Designing a minibinder against an Adhaeribacter nucleoside-triphosphatase

The target is a nucleoside-triphosphatase from Adhaeribacter, possibly a single domain of it.

Target sequence: MAKIFLITGPTQSRKTTRLTHWCSGRTDVGGLLSPIVFEKRCFQNIRTQEWQAMEADLDETEVQQVGRYTFSEKTFAWANKILLQASRLPELKWLVIDEIGPLELQGKGLNPALENIFADLPDHLNLILVIREKICESVLEIYDLKRYSVALFDYPES

Starting binder: MSEEERELDEEFERIKEEVQEAAKGSKLPSEELMSRYLSIVFQYYKLRGLAKYNKGLSEEERRSFFEQRKALLEQLRELLEEIRRRKRQQ

Predicted complex (target, then binder):
Amino acid sequence: MAKIFLITGPTQSRKTTRLTHWCSGRTDVGGLLSPIVFEKRCFQNIRTQEWQAMEADLDETEVQQVGRYTFSEKTFAWANKILLQASRLPELKWLVIDEIGPLELQGKGLNPALENIFADLPDHLNLILVIREKICESVLEIYDLKRYSVALFDYPES
Amino acid sequence: MSEEERELDEEFERIKEEVQEAAKGSKLPSEELMSRYLSIVFQYYKLRGLAKYNKGLSEEERRSFFEQRKALLEQLRELLEEIRRRKRQQ
Repeated sequence: MAKIFLITGPTQSRKTTRLTHWCSGRTDVGGLLSPIVFEKRCFQNIRTQEWQAMEADLDETEVQQVGRYTFSEKTFAWANKILLQASRLPELKWLVIDEIGPLELQGKGLNPALENIFADLPDHLNLILVIREKICESVLEIYDLKRYSVALFDYPES
Repeated sequence: MSEEERELDEEFERIKEEVQEAAKGSKLPSEELMSRYLSIVFQYYKLRGLAKYNKGLSEEERRSFFEQRKALLEQLRELLEEIRRRKRQQ
């Protein structure tokens, strides 16, 4: 059985919706979903359902500017903490990371949590990585993920 | 899954899409509206998942989850009406 499971392809919102369906009602899944809610991209904690918007509010000063987008440092710090903490929970069999994108290739976004998790990945934990199709090979390379068994995620029933 | 359950799930997805479409516009969605949407959707999917994957589910429990999903669909319709109402007032 593979260790790293990939969800890739062109339709972002459909991927998160189907993944949300699969996660719901399970007790062994943690990590982050990235729903688009009323045109705003968010992170949502699978275990607690808490959410935060990725883009900074107008009056927010702790921000990361990437191209034309102003991302909330507070939200990303929160998201990184959730991923790292979930990766250490012995009761979880699955860790969802939705989404890995261009920010992570630049060493930003969720990269701090990803580096820590991949440096010491627990044997019991399987990762579900949602990655934009165009950058999938770059992500596999930068994190050296082919050292693990890698497969496409097929939404197993058990 | 019964025909009634399938029809309910299909309707929920239709209304979910209508809510997202109705909310388009930079000033309409508030954190309150977003939280309501996310809560309704996640609870619905949780109940659907419990009904589908729980082998120990009694018929009474399955029926209860179905009725709770119906109530969540009505809450989603109420959210849709509220969004449309606020948009008309802009």

All structures and binding outcomes here are computed predictions, with no experiments behind them.

Q: Does L38R, in the binder's second helix, leave predicted affinity intact?

A: No, predicted affinity drops sharply. L38 packs against the target's P35, V37 and W51, whereas the arginine variant cannot be placed reliably on the target. This hydrophobic patch probably suits a nonpolar side chain much better than a long, charged one. The starting binder remains the working design.

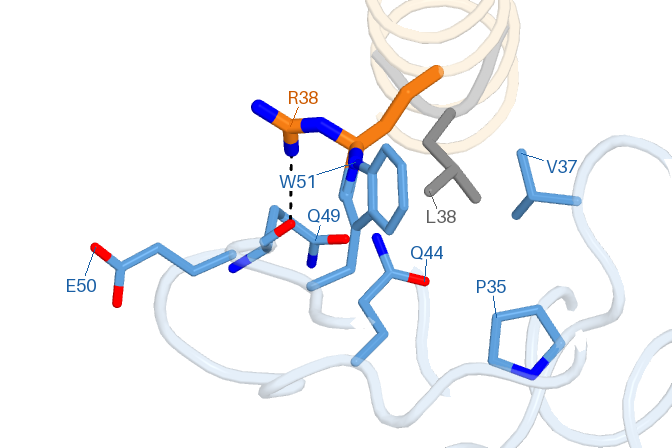
L38R in close-up, with the old side chain gray, the new one orange, and target residues including P35, V37 and W51 blue. Dashes in these pictures mark polar contacts in a single prediction; the text follows the consensus of the predictions, so the two can differ.

Q: Is any binding benefit expected from S35F, also in the second helix?

A: None, it is a major predicted liability. S35 hydrogen-bonds to the target's W51, and with phenylalanine no dependable bound arrangement emerges. The ring cannot make that bond and may be too large for the space. Serine stays.

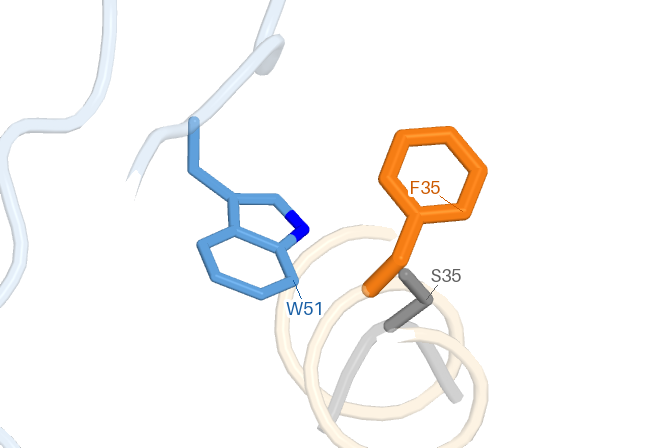
S35F beside the target's W51.

Q: Predict the effect of A23G, in the first helix, on complex formation.

A: Complex formation is predicted to be favoured. Alanine rests against the target's F38, while glycine only grazes it. The binder also loses a backbone hydrogen bond from G25 to the target's E39, and Y37's contact with F38. These losses do not explain the gain, though removing the methyl group may let the helix settle more comfortably. A23G enters the working design.

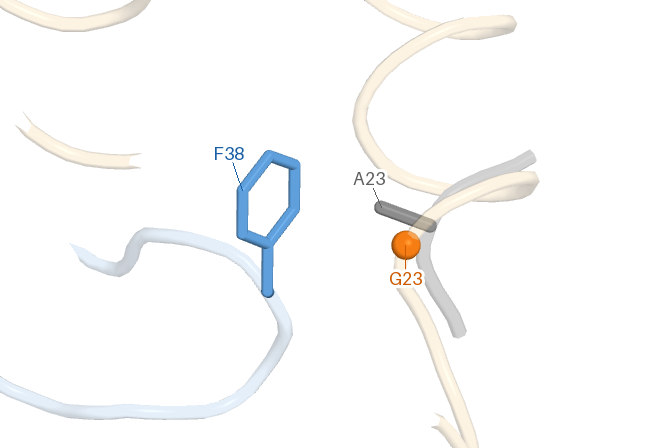
A23G beside the target's F38.

Q: Should I expect K55G, in the loop after the second helix, to change binding?

A: No, binding is predicted to stay about the same. Lysine only brushes the target's E157, and glycine makes no lasting contact. Despite the opposite charges, the pairing seems to contribute little. The working design keeps K55.

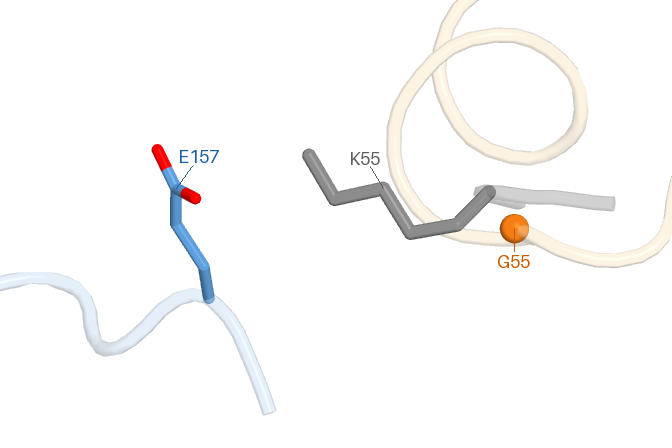
K55G near the target's E157.

Q: Does predicted affinity survive M34F, L38M and R48H together in the second helix?

A: No, it falls steeply. The binder's F34 keeps methionine's contacts with the target's V37, F38, K40 and W51 and adds C42. M38 retains V37 and W51 but trades P35 for Q44, while H48 lies against the target's H21 as arginine does. The binder's S35 loses both its hydrogen bond and its packing with W51. The patch may be reshaped unfavourably, but no single substitution can be blamed, and none is kept.

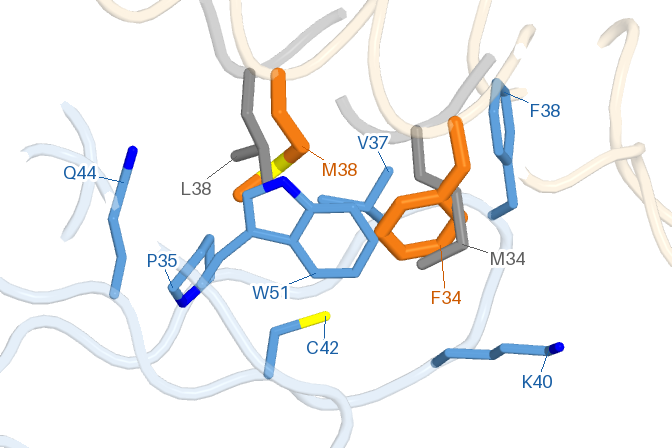
M34F and L38M with target residues including P35, V37, F38, C42 and W51.

Q: Is any binding benefit predicted from E31L, early in the second helix?

A: No benefit and no real harm in the prediction. Leucine leans on the target's W51 just as glutamate does. Elsewhere, the binder's S35 loses its hydrogen bond to W51, and its Y45 and K46 lose contact with the target's T17 and S24, respectively. That hydrogen bond therefore seems dispensable here. E31 stays.

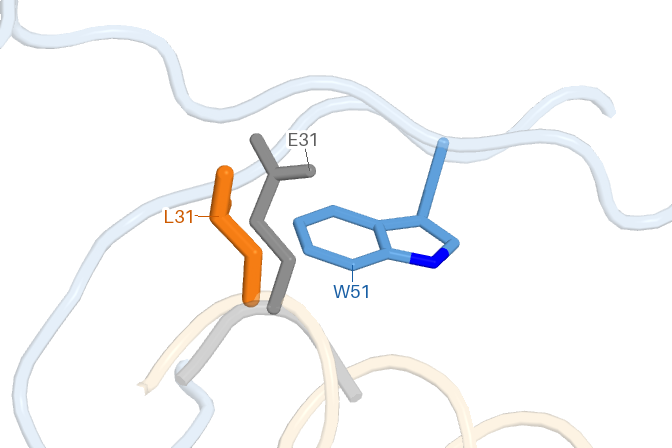
E31L beside the target's W51.

Q: What is the predicted effect of G23W, in the first helix, on complex formation?

A: It is predicted to be strongly disfavoured. Where glycine hardly reaches the target's F38, tryptophan presses on both F38 and E39. The binder's Y45 gains a hydrogen bond to the target's H21 but leaves T17, while its K24 loses E39 and its L38 loses P35. The large ring plausibly shifts the binder out of position. Glycine stays.

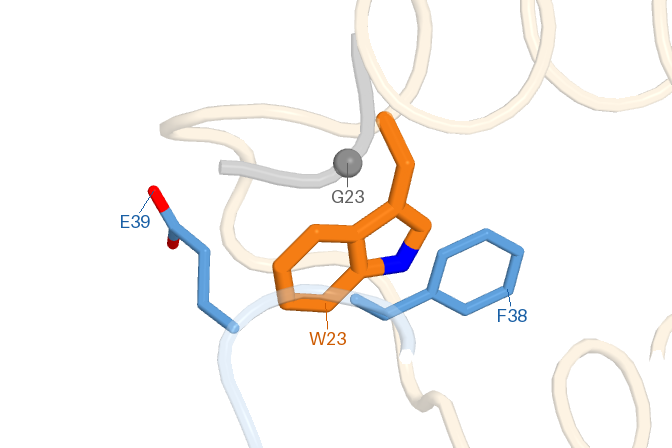
G23W with the target's F38 and E39.

Q: Should I expect M34Y, in the second helix, to leave binding intact or change it?

A: Change it, and the prediction is much worse. Tyrosine meets the same target residues as methionine: V37, F38, K40 and W51. However, the binder's S35 stops packing against W51, and its Y45 leaves the target's T17. A rigid ring with a polar tip may fit this largely nonpolar site poorly. M34 stays.

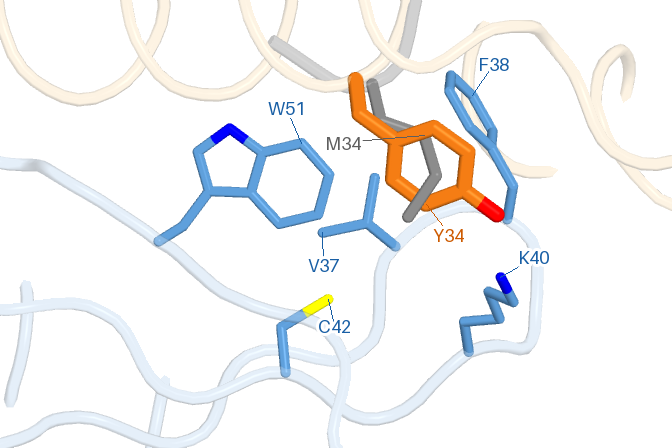
M34Y among the target's V37, F38, K40, C42 and W51.

Q: Do E13D, V19M and G23N, all in the first helix, leave predicted affinity intact?

A: No, it drops sharply. D13 loses glutamate's faint contact with the target's H21. M19 packs on the target's F38 as valine does, and N23 now presses on it too. The binder's Q20 and P29 gain contact with F38 and its L28 with K40, but Q20 loses its hydrogen bond to the target's I36 backbone, K24 leaves E39 and M34 leaves K40. Crowding around F38 would fit the G23W result, though the three effects cannot be separated. None is kept.

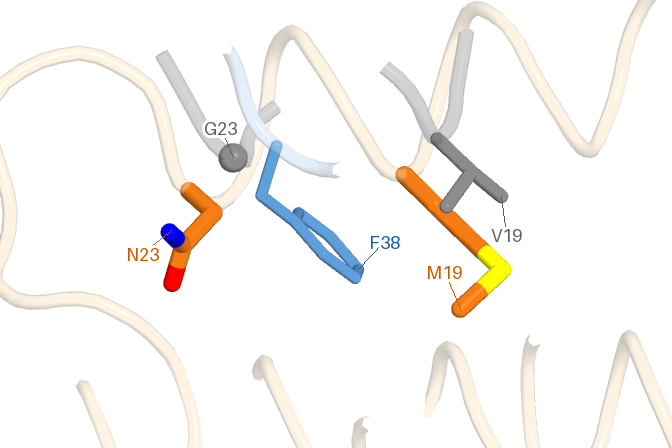
V19M and G23N around the target's F38.

Q: Is any binding benefit expected from S35L, in the second helix?

A: None, it is a large predicted liability. Serine both hydrogen-bonds to and nestles against the target's W51, which leucine scarcely reaches. The binder's L38 loses the target's P35 and its Y45 loses T17, despite new contacts from P29 to F38 and from Y45 to H21. Since phenylalanine also fares badly and E31L sheds the hydrogen bond harmlessly, serine's small size may matter most. S35 stays.

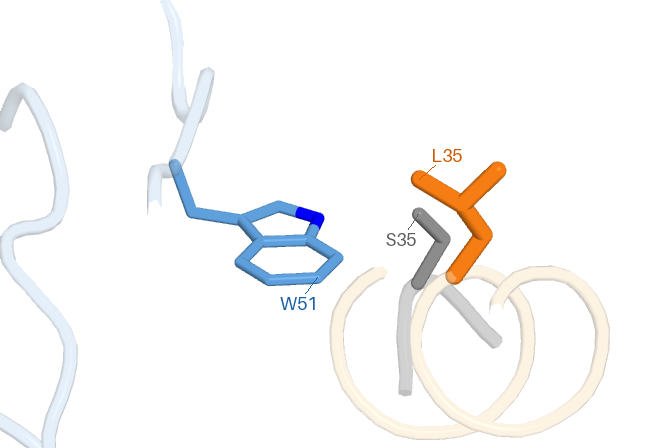
S35L beside the target's W51.

Q: Predict how Y53R, near the end of the second helix, affects complex formation.

A: It is predicted to be favoured. Tyrosine rests on the target's E157. Arginine instead hydrogen-bonds to the backbone of the target's S24 and lies along R26. The binder's K46 also replaces L50 in contacting the target's G25. Arginine is a good donor for backbone carbonyls, and the new bond and packing may outweigh repulsion from the positive R26. Y53R joins the working design.

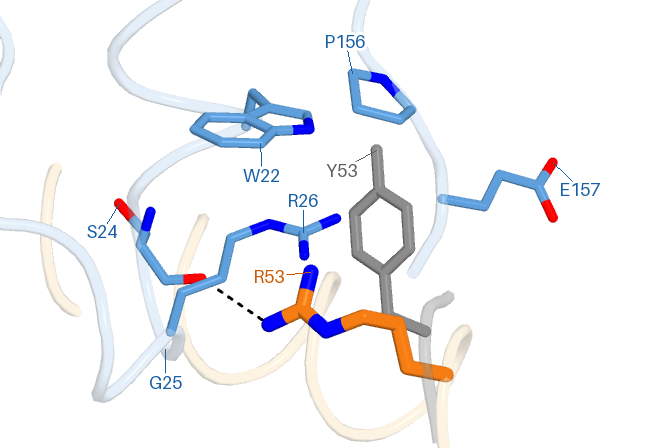
Y53R with target residues including S24, G25, R26 and E157.

Q: Should I expect E31F, in the second helix, to alter binding?

A: No, predicted binding is essentially unchanged. Phenylalanine takes over glutamate's contact with the target's W51, and pairing two aromatic rings brings no apparent advantage. E31 stays.

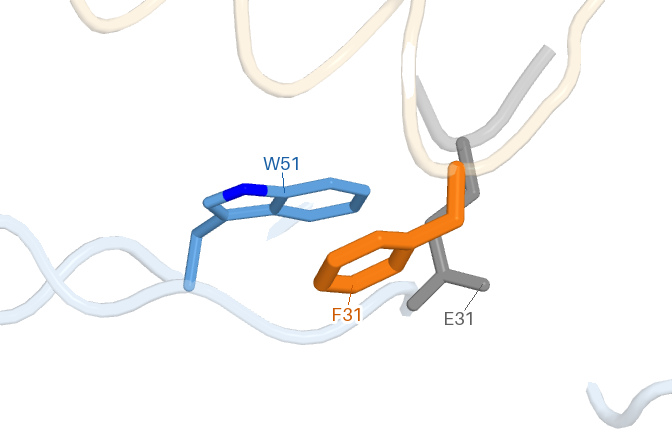
E31F beside the target's W51.

Q: Does R69G, in the third helix, leave predicted affinity intact?

A: Yes, it holds about steady. Neither arginine nor glycine makes sustained contact with the target, which probably explains the indifference. The working design keeps R69.

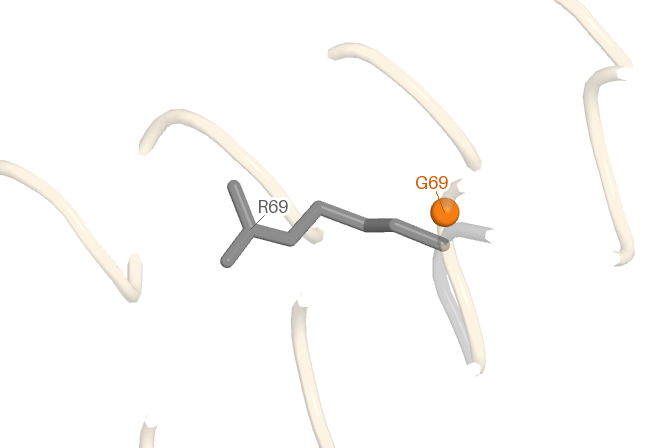
R69G, with no target residue near enough to be drawn.

Q: Is any binding benefit predicted from R48W, in the second helix?

A: Neither benefit nor harm is predicted. Arginine hydrogen-bonds to the target's H21 and packs against it. Tryptophan keeps only the packing, and the binder's F42 loses the target's T20. Either the bond matters little or the broad ring makes up for it. R48 stays.

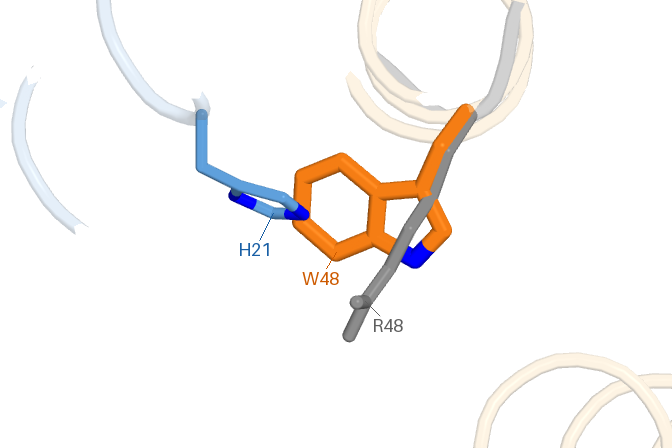
R48W beside the target's H21.

Q: Predict the combined effect on complex formation of V19T in the first helix with M34I and K52E in the second.

A: Complex formation is predicted to be favoured. T19 keeps valine's contact with the target's F38, and I34 keeps methionine's with V37, F38, K40 and W51. Position 52 goes from brushing the target's E157 to brushing H21. The binder's Y37 regains F38, while S35 stops packing on W51 and F42 leaves T20. Compact isoleucine may fit the patch well, but the contacts offer no clear explanation and no substitution is tested alone. All three enter the working design.

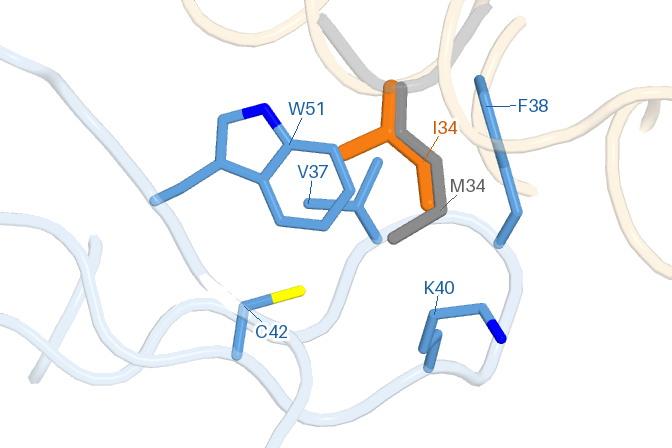
M34I among the target's V37, F38, K40, C42 and W51.

Q: Should I expect E31K, in the second helix, to leave binding intact or change it?

A: Leave it intact, by the prediction. Lysine rests against the target's W51 as glutamate does, so even reversing the charge seems to matter little here. E31 stays.

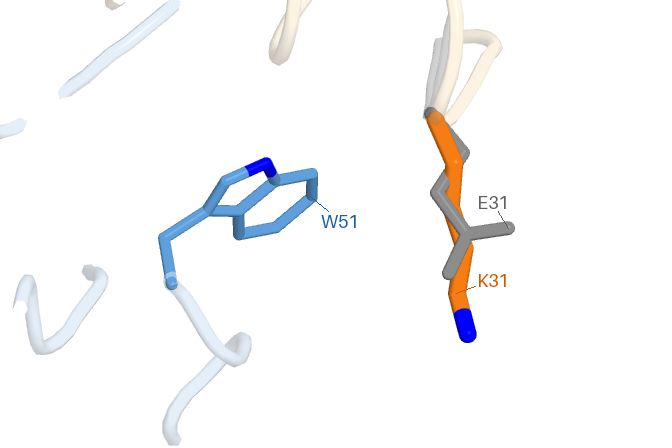
E31K beside the target's W51.

Q: Does predicted affinity hold with I34L, Y45N and K46T, all in the second helix?

A: No, it drops sharply. L34 keeps isoleucine's contacts with the target's V37, F38, K40 and W51. Y45 packs on the target's T17, T20 and H21, whereas N45 merely skims T20, H21 and S24. T46 likewise only grazes the target's S24 and G25, which lysine packs against. The binder's F42 loses S24 and its R48 loses H21. The shorter side chains probably leave this patch underfilled, although a role for I34L cannot be excluded. None is kept.

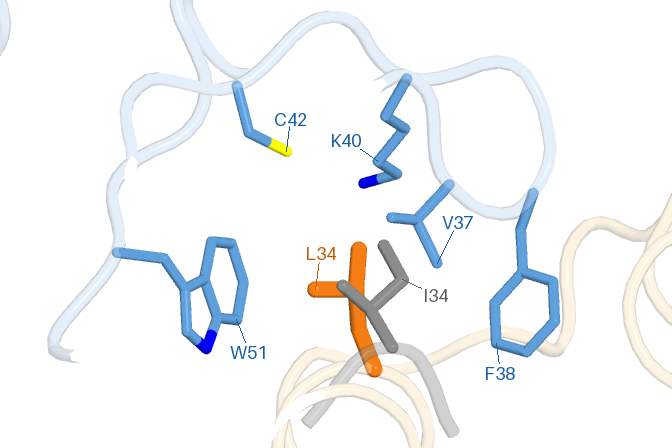
I34L among the target's V37, F38, K40, C42 and W51.

The best design overall carries V19T, A23G, M34I, K52E and Y53R. It has a confidently modelled interface and is predicted to bind far better than the starting binder.

Final sequence: MSEEERELDEEFERIKEETQEAGKGSKLPSEELISRYLSIVFQYYKLRGLAERNKGLSEEERRSFFEQRKALLEQLRELLEEIRRRKRQQ

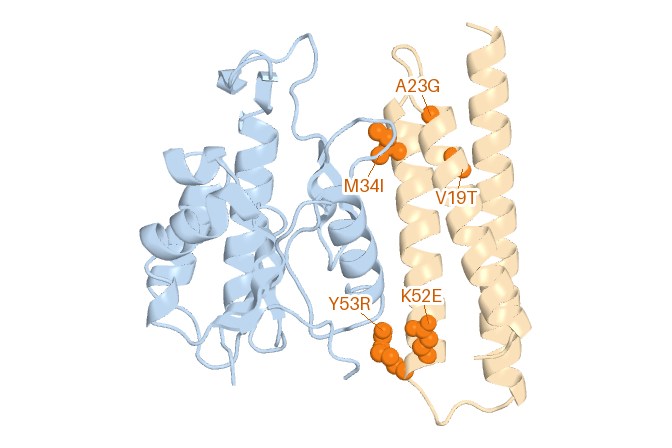
The whole final complex, with the target pale blue, the binder pale orange, and side chains that differ from the start as orange spheres.

Against the target's P35, V37, F38, K40 and W51, the predictions favour medium-sized aliphatic side chains, represented by the binder's I34 and L38, with a small serine at 35. The binder's T19, Y37 and I83 also pack on the target's F38, and its Q20 hydrogen-bonds to the backbone of I36 and F38. Glycine is the preferred residue among those tried at 23.

Along the target's T17, T20, H21, S24, G25 and R26, the predictions favour side chains with reach. The binder's F42, Y45, K46 and R48 supply packing, and R53 adds a backbone hydrogen bond. Binder positions 31, 48, 55 and 69 tolerate every substitution tried on its own.

The predictions argue against bulk at binder positions 23 and 35, tyrosine at 34 and arginine at 38. Less certainly, because they come with other substitutions, they also argue against phenylalanine at 34 and shortened side chains at 45 and 46.